# Tuning a nanobody against a rubrerythrin-domain protein

How can one binder suit both oily side chains, which favor burial, and charged ones, which need water or a polar partner? That is the problem posed by this helical site on a rubrerythrin diiron-binding domain-containing protein from Eubacteriales. All structures and outcomes here are computed, not measured.

Target: MELTNKERILLEDQLKSEYICINKYKAYSAQSVDPEIKYLFDLVAKQEEQHANTIKLLLQQGGFSPPKQQ

Starting nanobody: EVQLVESGGGVVQPGGSLRLSCAASGSVSDDALMAWYRQAPGKQRELVALIMGPFLIHSADSVKGRFTISRVNAKDTVYLQMNSLRPEDTALYYCYMLQARGGKLVVYWGQGTLVTVSS

Predicted starting complex, target first:
Amino acid sequence: MELTNKERILLEDQLKSEYICINKYKAYSAQSVDPEIKYLFDLVAKQEEQHANTIKLLLQQGGFSPPKQQ
Amino acid sequence: EVQLVESGGGVVQPGGSLRLSCAASGSVSDDALMAWYRQAPGKQRELVALIMGPFLIHSADSVKGRFTISRVNAKDTVYLQMNSLRPEDTALYYCYMLQARGGKLVVYWGQGTLVTVSS
């Protein structure tokens, strides 16, 4: 699989956006006292991490170092 | 204030299909988590499926491949397409919404719509 520079930049931007969402959902989970709400945000954070992992794999297969999560 | 109104429940034979709708009235944010829950007689209420933003979709393992949650752009309506229905899918189905308002998380529930799967 070959990545163009345009595809690389779009994947990197998407990955950074995914990291922002993951951090937000984990913060919502941490601040909530309702166990059901904590469960839902932990679930969506996990789903977003799986999406981010897929993007990281595509970048690595294209020969690029993925941006790191802050 | 947001109100959620479900519709589309009914009686259907095993193997059949139903489409549930949930219309939200009021102010719904772009990043609201919208979901369907169900509660069968004698069981705990369980998450069926959720949608958040344009690409975040999750379905419970018990319905994966059979139920699809979707949201219509420009409308605050969420659907649950239920295919290959089984008797164990019989339950009261609730629409659920969770959104942040002023840094606080607010939950809304619908009143429920009944789905009965029976020969």

Numbering is sequential along each chain, with no antibody scheme. Substitutions are always in the binder, and each step is compared with the parent, the best design so far.

## Step 1: L to Y at position 50, L to M at 56 and 105

What does replacing three leucines across CDR2 and CDR3 do?

Result: The variant ranks worse. The leucines rested on target V44 (50 and 56), Q47 (56), and Y28 and F41 (105). The variant cannot be placed reliably, so the cause is unclear.

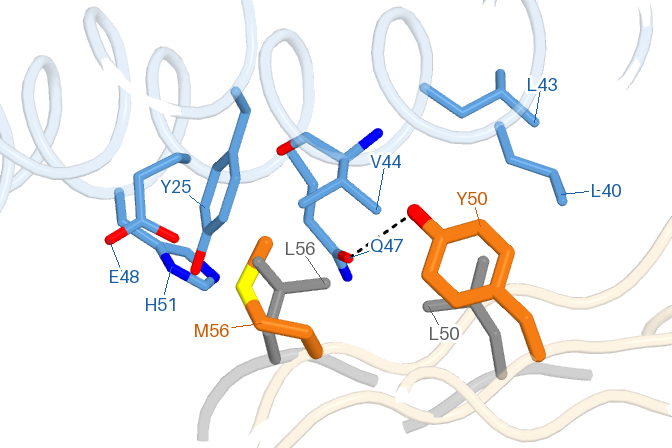
Substitutions at 50 and 56 near target V44 and Q47, with old side chains gray, new ones orange and target residues blue. Here and below, any dashes link polar atoms that lie close in one sampled model; some don't hold up in repeat predictions, and the text doesn't count them.

## Step 2: P to R at position 54

How does a positive charge fare in CDR2?

Result: The ranking is about the same, and the parent stays. Neither residue touches the target consistently.

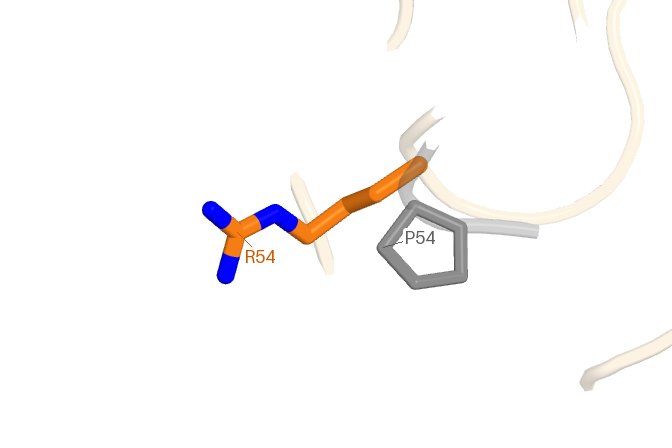
P to R at 54, with no target residue close enough to draw.

## Step 3: L to F at position 33, A to M at 100, G to S at 103

What follows from enlarging residues in CDR1 and CDR3?

Result: The design falls far behind in the prediction. Binder L33 lay against target L40, while 100 and 103 grazed target Y28 and Q31. Crowding is possible, but no dependable pose emerges to show it.

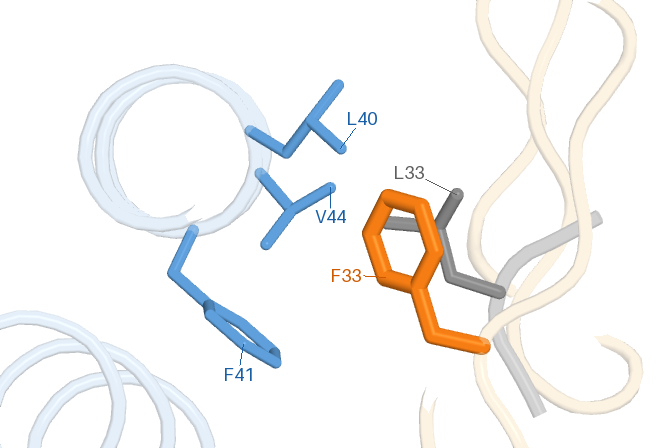
L to F at 33 beside target L40, F41 and V44.

## Step 4: A to Y at position 100, V to Y at 107

How do two tyrosines fare in CDR3?

Result: They rank worse. The alanine brushed target Y28 and the valine met target I37. The rings may be too bulky, though their placement is uncertain.

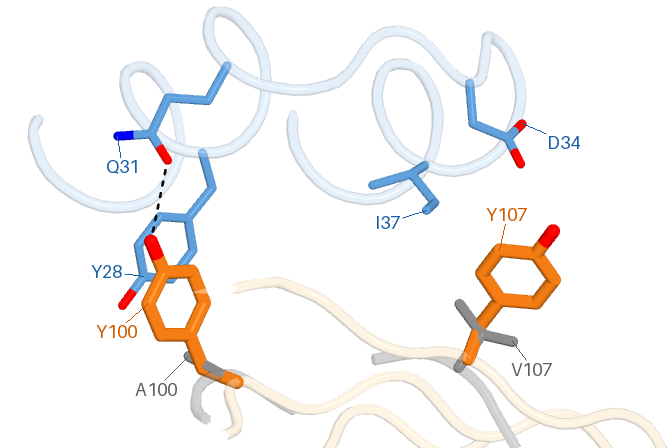
Tyrosines at 100 and 107 near target Y28 and I37.

## Step 5: D to E at position 31, L to R at 56

What happens with a longer CDR1 acid and a CDR2 arginine?

Result: The pair comes out behind in the prediction. Position 31 keeps its salt bridge to target K24. Where leucine touched target V44 and Q47, arginine touches V44, hydrogen-bonds to Y25 and pairs with E48. These added bonds do not explain the decline.

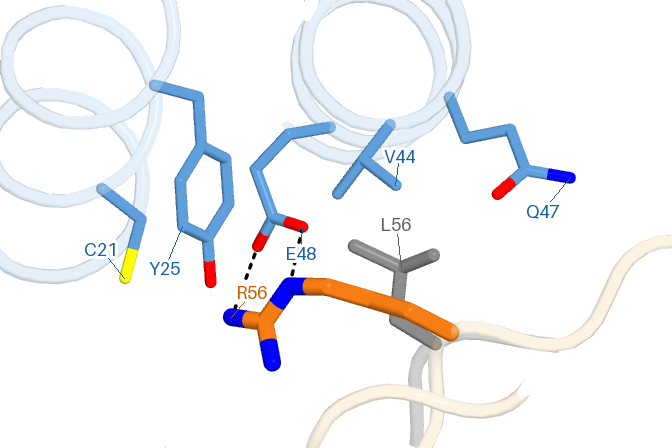
L to R at 56 among target Y25, V44 and E48.

## Step 6: L to F at position 56, L to I at 98

Do hydrophobic swaps in CDR2 and CDR3 matter?

Result: The prediction is roughly level, so neither is kept. Position 56 still meets target V44 and Q47, and 98 still meets target I37 and F41. Binder L33 also gains contact with F41.

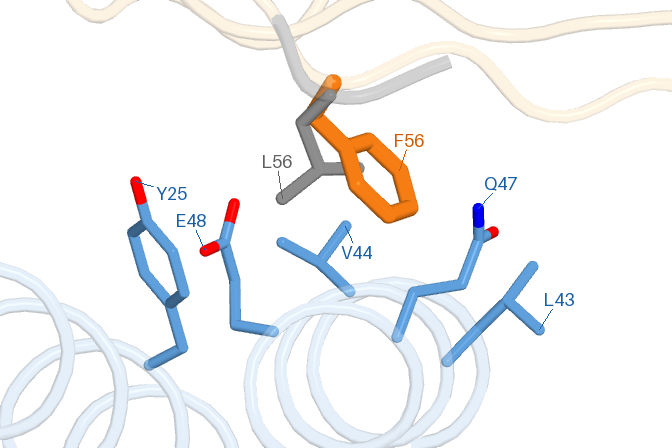
L to F at 56 beside target V44 and Q47.

## Step 7: L to I at position 98, A to P at 100

What do isoleucine and proline do together in CDR3?

Result: This variant ranks better and becomes the parent. Position 98 retains target I37 and F41, 100 still skims Y28, and binder R45 gains a salt bridge to target E36. Proline may stiffen the loop helpfully, but its effect is not isolated.

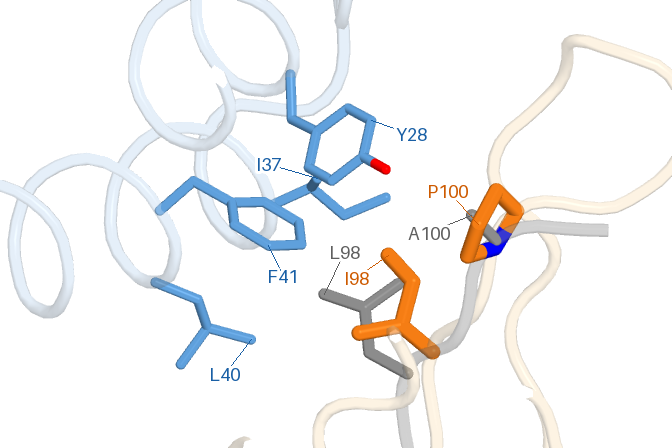
Substitutions at 98 and 100 near target Y28, I37 and F41.

## Step 8: L to Y at position 33

How does tyrosine alone fare in CDR1?

Result: It ranks far worse. Leucine lightly touched target L40, F41 and V44, and the variant has no reliable pose. A large, hydroxyl-bearing ring probably fits this oily patch poorly.

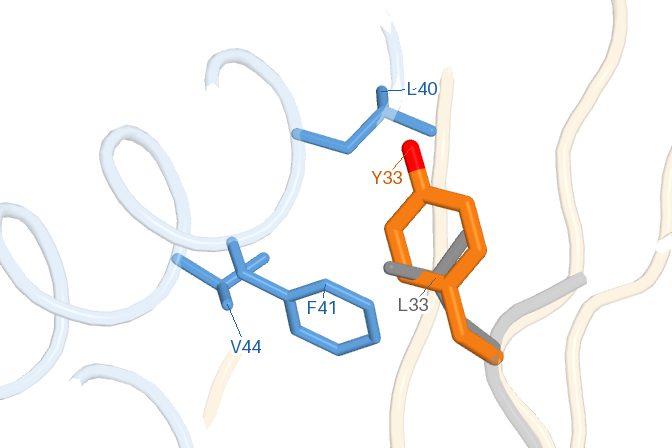
L to Y at 33, overlaid on the parent's pose, near target L40, F41 and V44.

## Step 9: L to A at position 56

What does trimming this CDR2 side chain do?

Result: The ranking hardly moves, and the parent stands. Alanine keeps target V44 but gives up Q47 and E48. The R45 salt bridge and binder I57's backbone bond to Q47 disappear, while binder D31 and L33 gain packing, perhaps compensating.

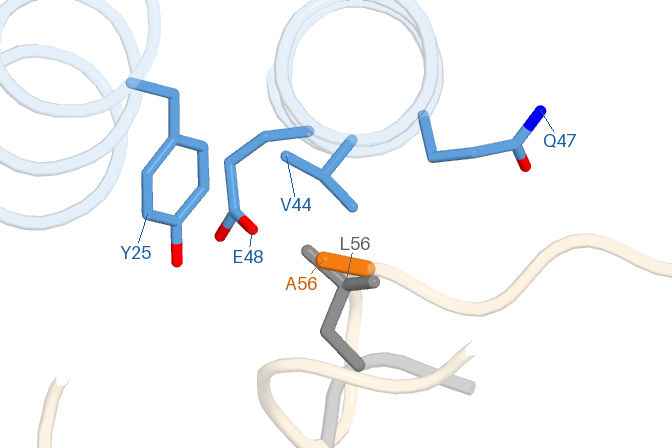
L to A at 56 near target V44, Q47 and E48.

## Step 10: A to S at position 32, P to R at 54, L to A at 56

What happens when a CDR1 serine joins these CDR2 substitutions?

Result: The trio comes out ahead in the prediction and is carried forward. Positions 32 and 54 have no stable contact before or after. Position 56 again keeps only target V44, and the same two polar links go. Binder L33 gains packing on target L40 and F41, and binder M52 on V44. The serine or the combination could be responsible.

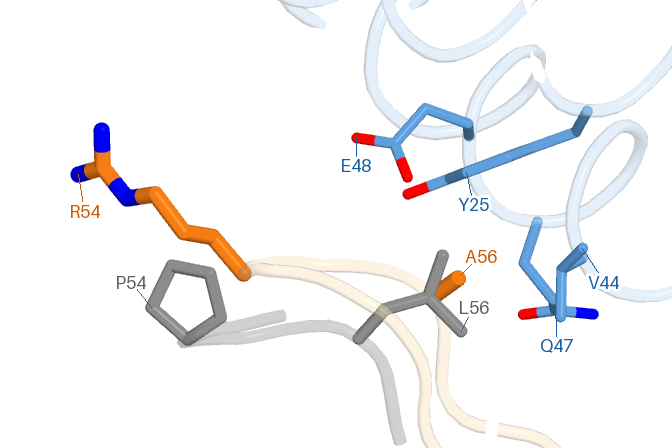
Substitutions at 54 and 56, with target Y25, V44, Q47 and E48.

## Step 11: M to H at position 52, F to I at 55

How does CDR2 respond to histidine and isoleucine?

Result: The design ranks worse. Methionine touched target Y25, Y28, F41 and V44, whereas histidine keeps only Y25, adding a hydrogen bond. Isoleucine loses phenylalanine's contacts with target E18, E48 and H51, a plausible cost.

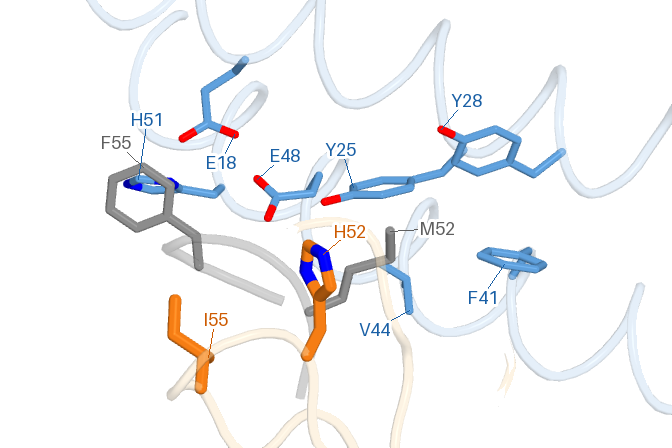
Substitutions at 52 and 55 near target E18, Y25 and H51.

## Step 12: L to V at position 33, M to F at 52, G to H at 103

What comes of one substitution in each CDR?

Result: The variant lands far behind in the prediction. Positions 33 and 52 shared target F41 and V44, and 103 skimmed Q31. Reshaping that shared packing may hurt, but the new pose is too uncertain to tell.

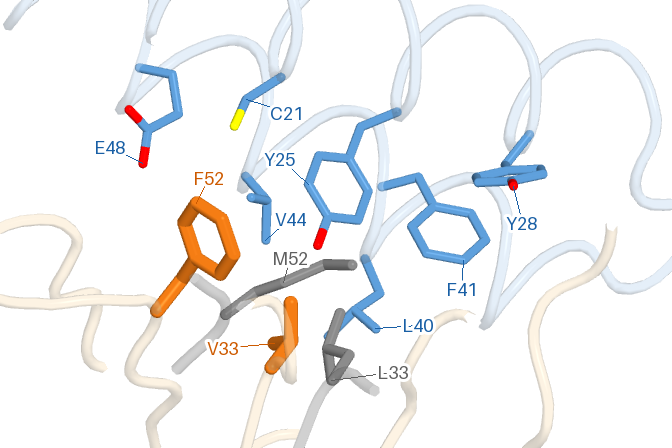
Substitutions at 33 and 52 around target Y25, F41 and V44.

## Step 13: L to Y at position 33, I to V at 57

How does the CDR1 tyrosine fare alongside a CDR2 valine?

Result: The pair ranks far worse, with no trustworthy pose. Binder L33 sat against target L40, F41 and V44, while I57 only brushed Q47. Step 8 suggests tyrosine alone could account for this.

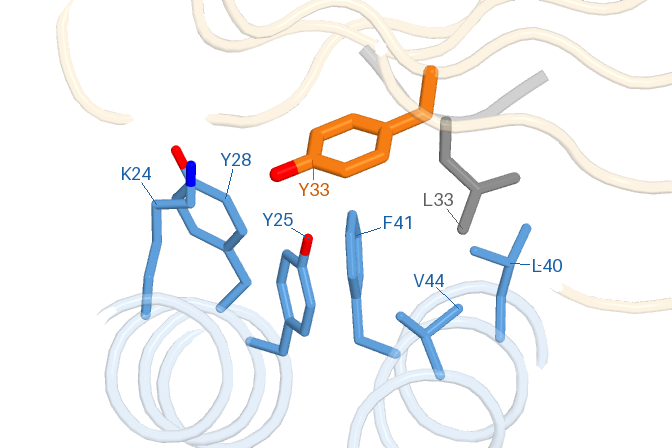
L to Y at 33 near target L40, F41 and V44.

## Step 14: M to N at position 52

What does a small amide do in CDR2?

Result: Asparagine comes out ahead in the prediction and joins the parent. It trades methionine's broad packing for hydrogen bonds to target Y25 and E48. Binder L33 now reaches Y25, and binder R54 bonds to target S17 and E18, although packing on K24 and I37 thins. An amide both donates and accepts hydrogen bonds, which likely suits this polar edge.

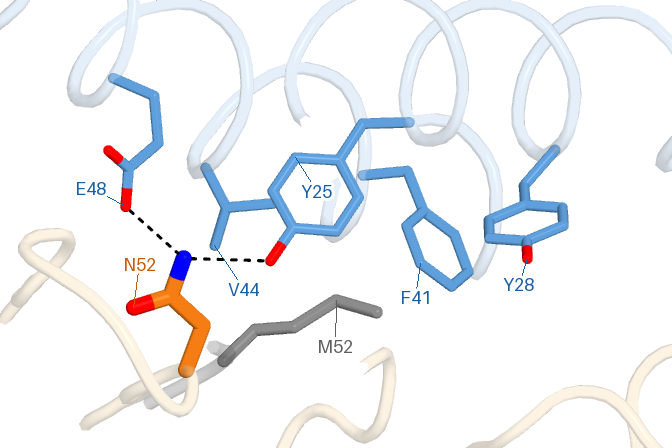
M to N at 52 near target Y25 and E48.

## Step 15: L to I at position 33, R to G at 54

What do a CDR1 isomer swap and a CDR2 glycine do?

Result: Together they rank worse. Isoleucine holds target L40, F41 and V44 but loses Y25. Glycine forfeits arginine's hydrogen bond to target S17 and salt bridges to E18 and E48. Either loss could matter.

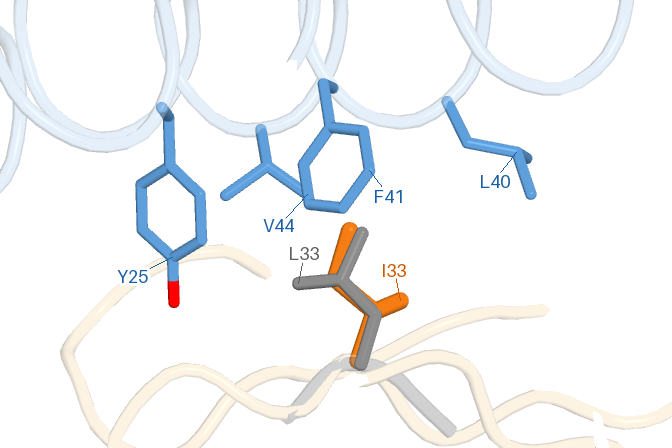
L to I at 33 among target Y25, L40, F41 and V44.

## Step 16: L to A at position 33, R to Y at 54, A to G at 56

How do these CDR1 and CDR2 replacements combine?

Result: The design ranks far worse and cannot be positioned with confidence. The substitutions shrink two side chains that touched target V44 and remove the charge facing E18 and E48, probably weakening both regions.

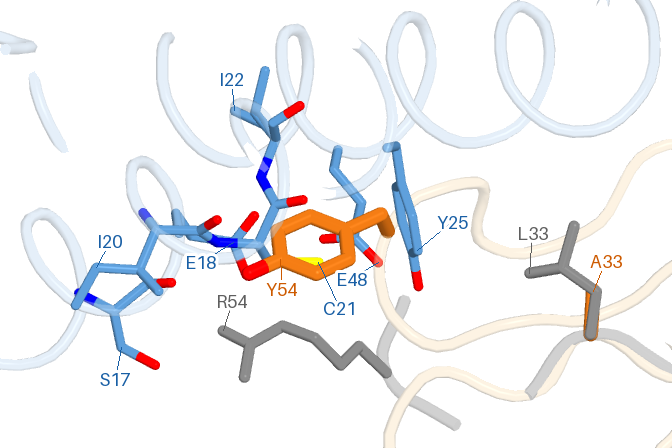
Substitutions at 33 and 54, overlaid on the parent's pose, with target S17, E18, Y25 and E48.

## Step 17: N to H at position 52, R to S at 54, F to I at 55

What follows from rewriting three CDR2 residues?

Result: The prediction puts this variant far behind. Histidine keeps the hydrogen bond to target Y25 but not E48, and 54 and 55 lose steady contact. All three formerly engaged E48, so dismantling that network is a likely cause.

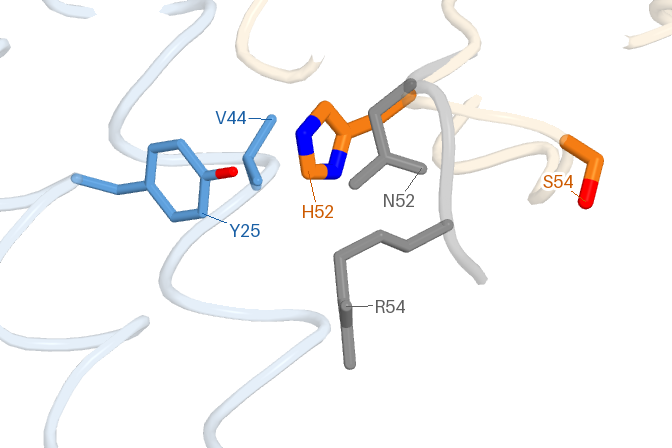
Substitutions at 52 and 54, with the old binder laid onto the new pose, near target Y25 and V44.

## Step 18: L to I at position 33, F to G at 55, V to K at 107

How do isoleucine, glycine and lysine fare across the CDRs?

Result: They rank worse. Isoleucine again misses target Y25, and glycine abandons E18 and E48, only grazing H51. Where valine brushed target I37, lysine presses against it and forms salt bridges with D34 and E36, apparently too little compensation.

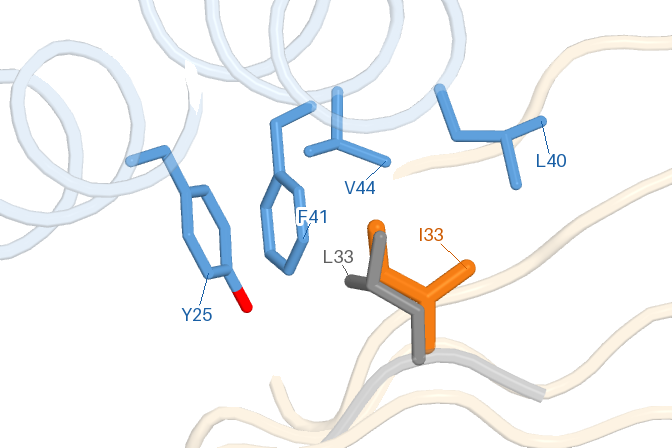
L to I at 33 beside target Y25, L40, F41 and V44.

## What this target wants

The best design comes from step 14 and carries S32, N52, R54, A56, I98 and P100. It ranks far better than the start, with a moderately confident predicted interface.

Final nanobody: EVQLVESGGGVVQPGGSLRLSCAASGSVSDDSLMAWYRQAPGKQRELVALINGRFAIHSADSVKGRFTISRVNAKDTVYLQMNSLRPEDTALYYCYMIQPRGGKLVVYWGQGTLVTVSS

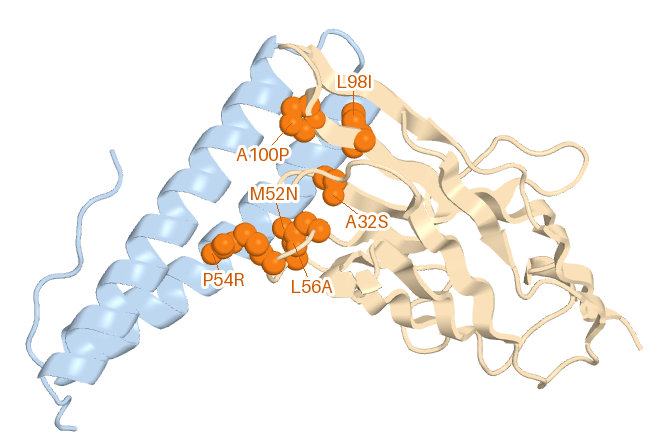
The final complex, target pale blue and binder pale orange, with substituted side chains as orange spheres.

The predictions favor a hydrophobic center. Binder L33, L47, L50, Y96, I98 and L105 together cover target I37, L40, F41 and V44, and a small residue suffices at 56.

Around it, they favor matched polar partners: binder D31 for target K24, Y37 for E36, N52 for Y25 and E48, and R54 for E18 and E48. Arginine's contacts with S17 and E18 appear only after asparagine arrives at 52. Aromatic F55 adds packing on target E18, E48 and H51.

Avoid tyrosine at 33. Every other replacement there also ranks worse, as does every loss of F55 or of the engaged R54, though always alongside other substitutions. Extra salt bridges alone do not guarantee stronger predicted binding.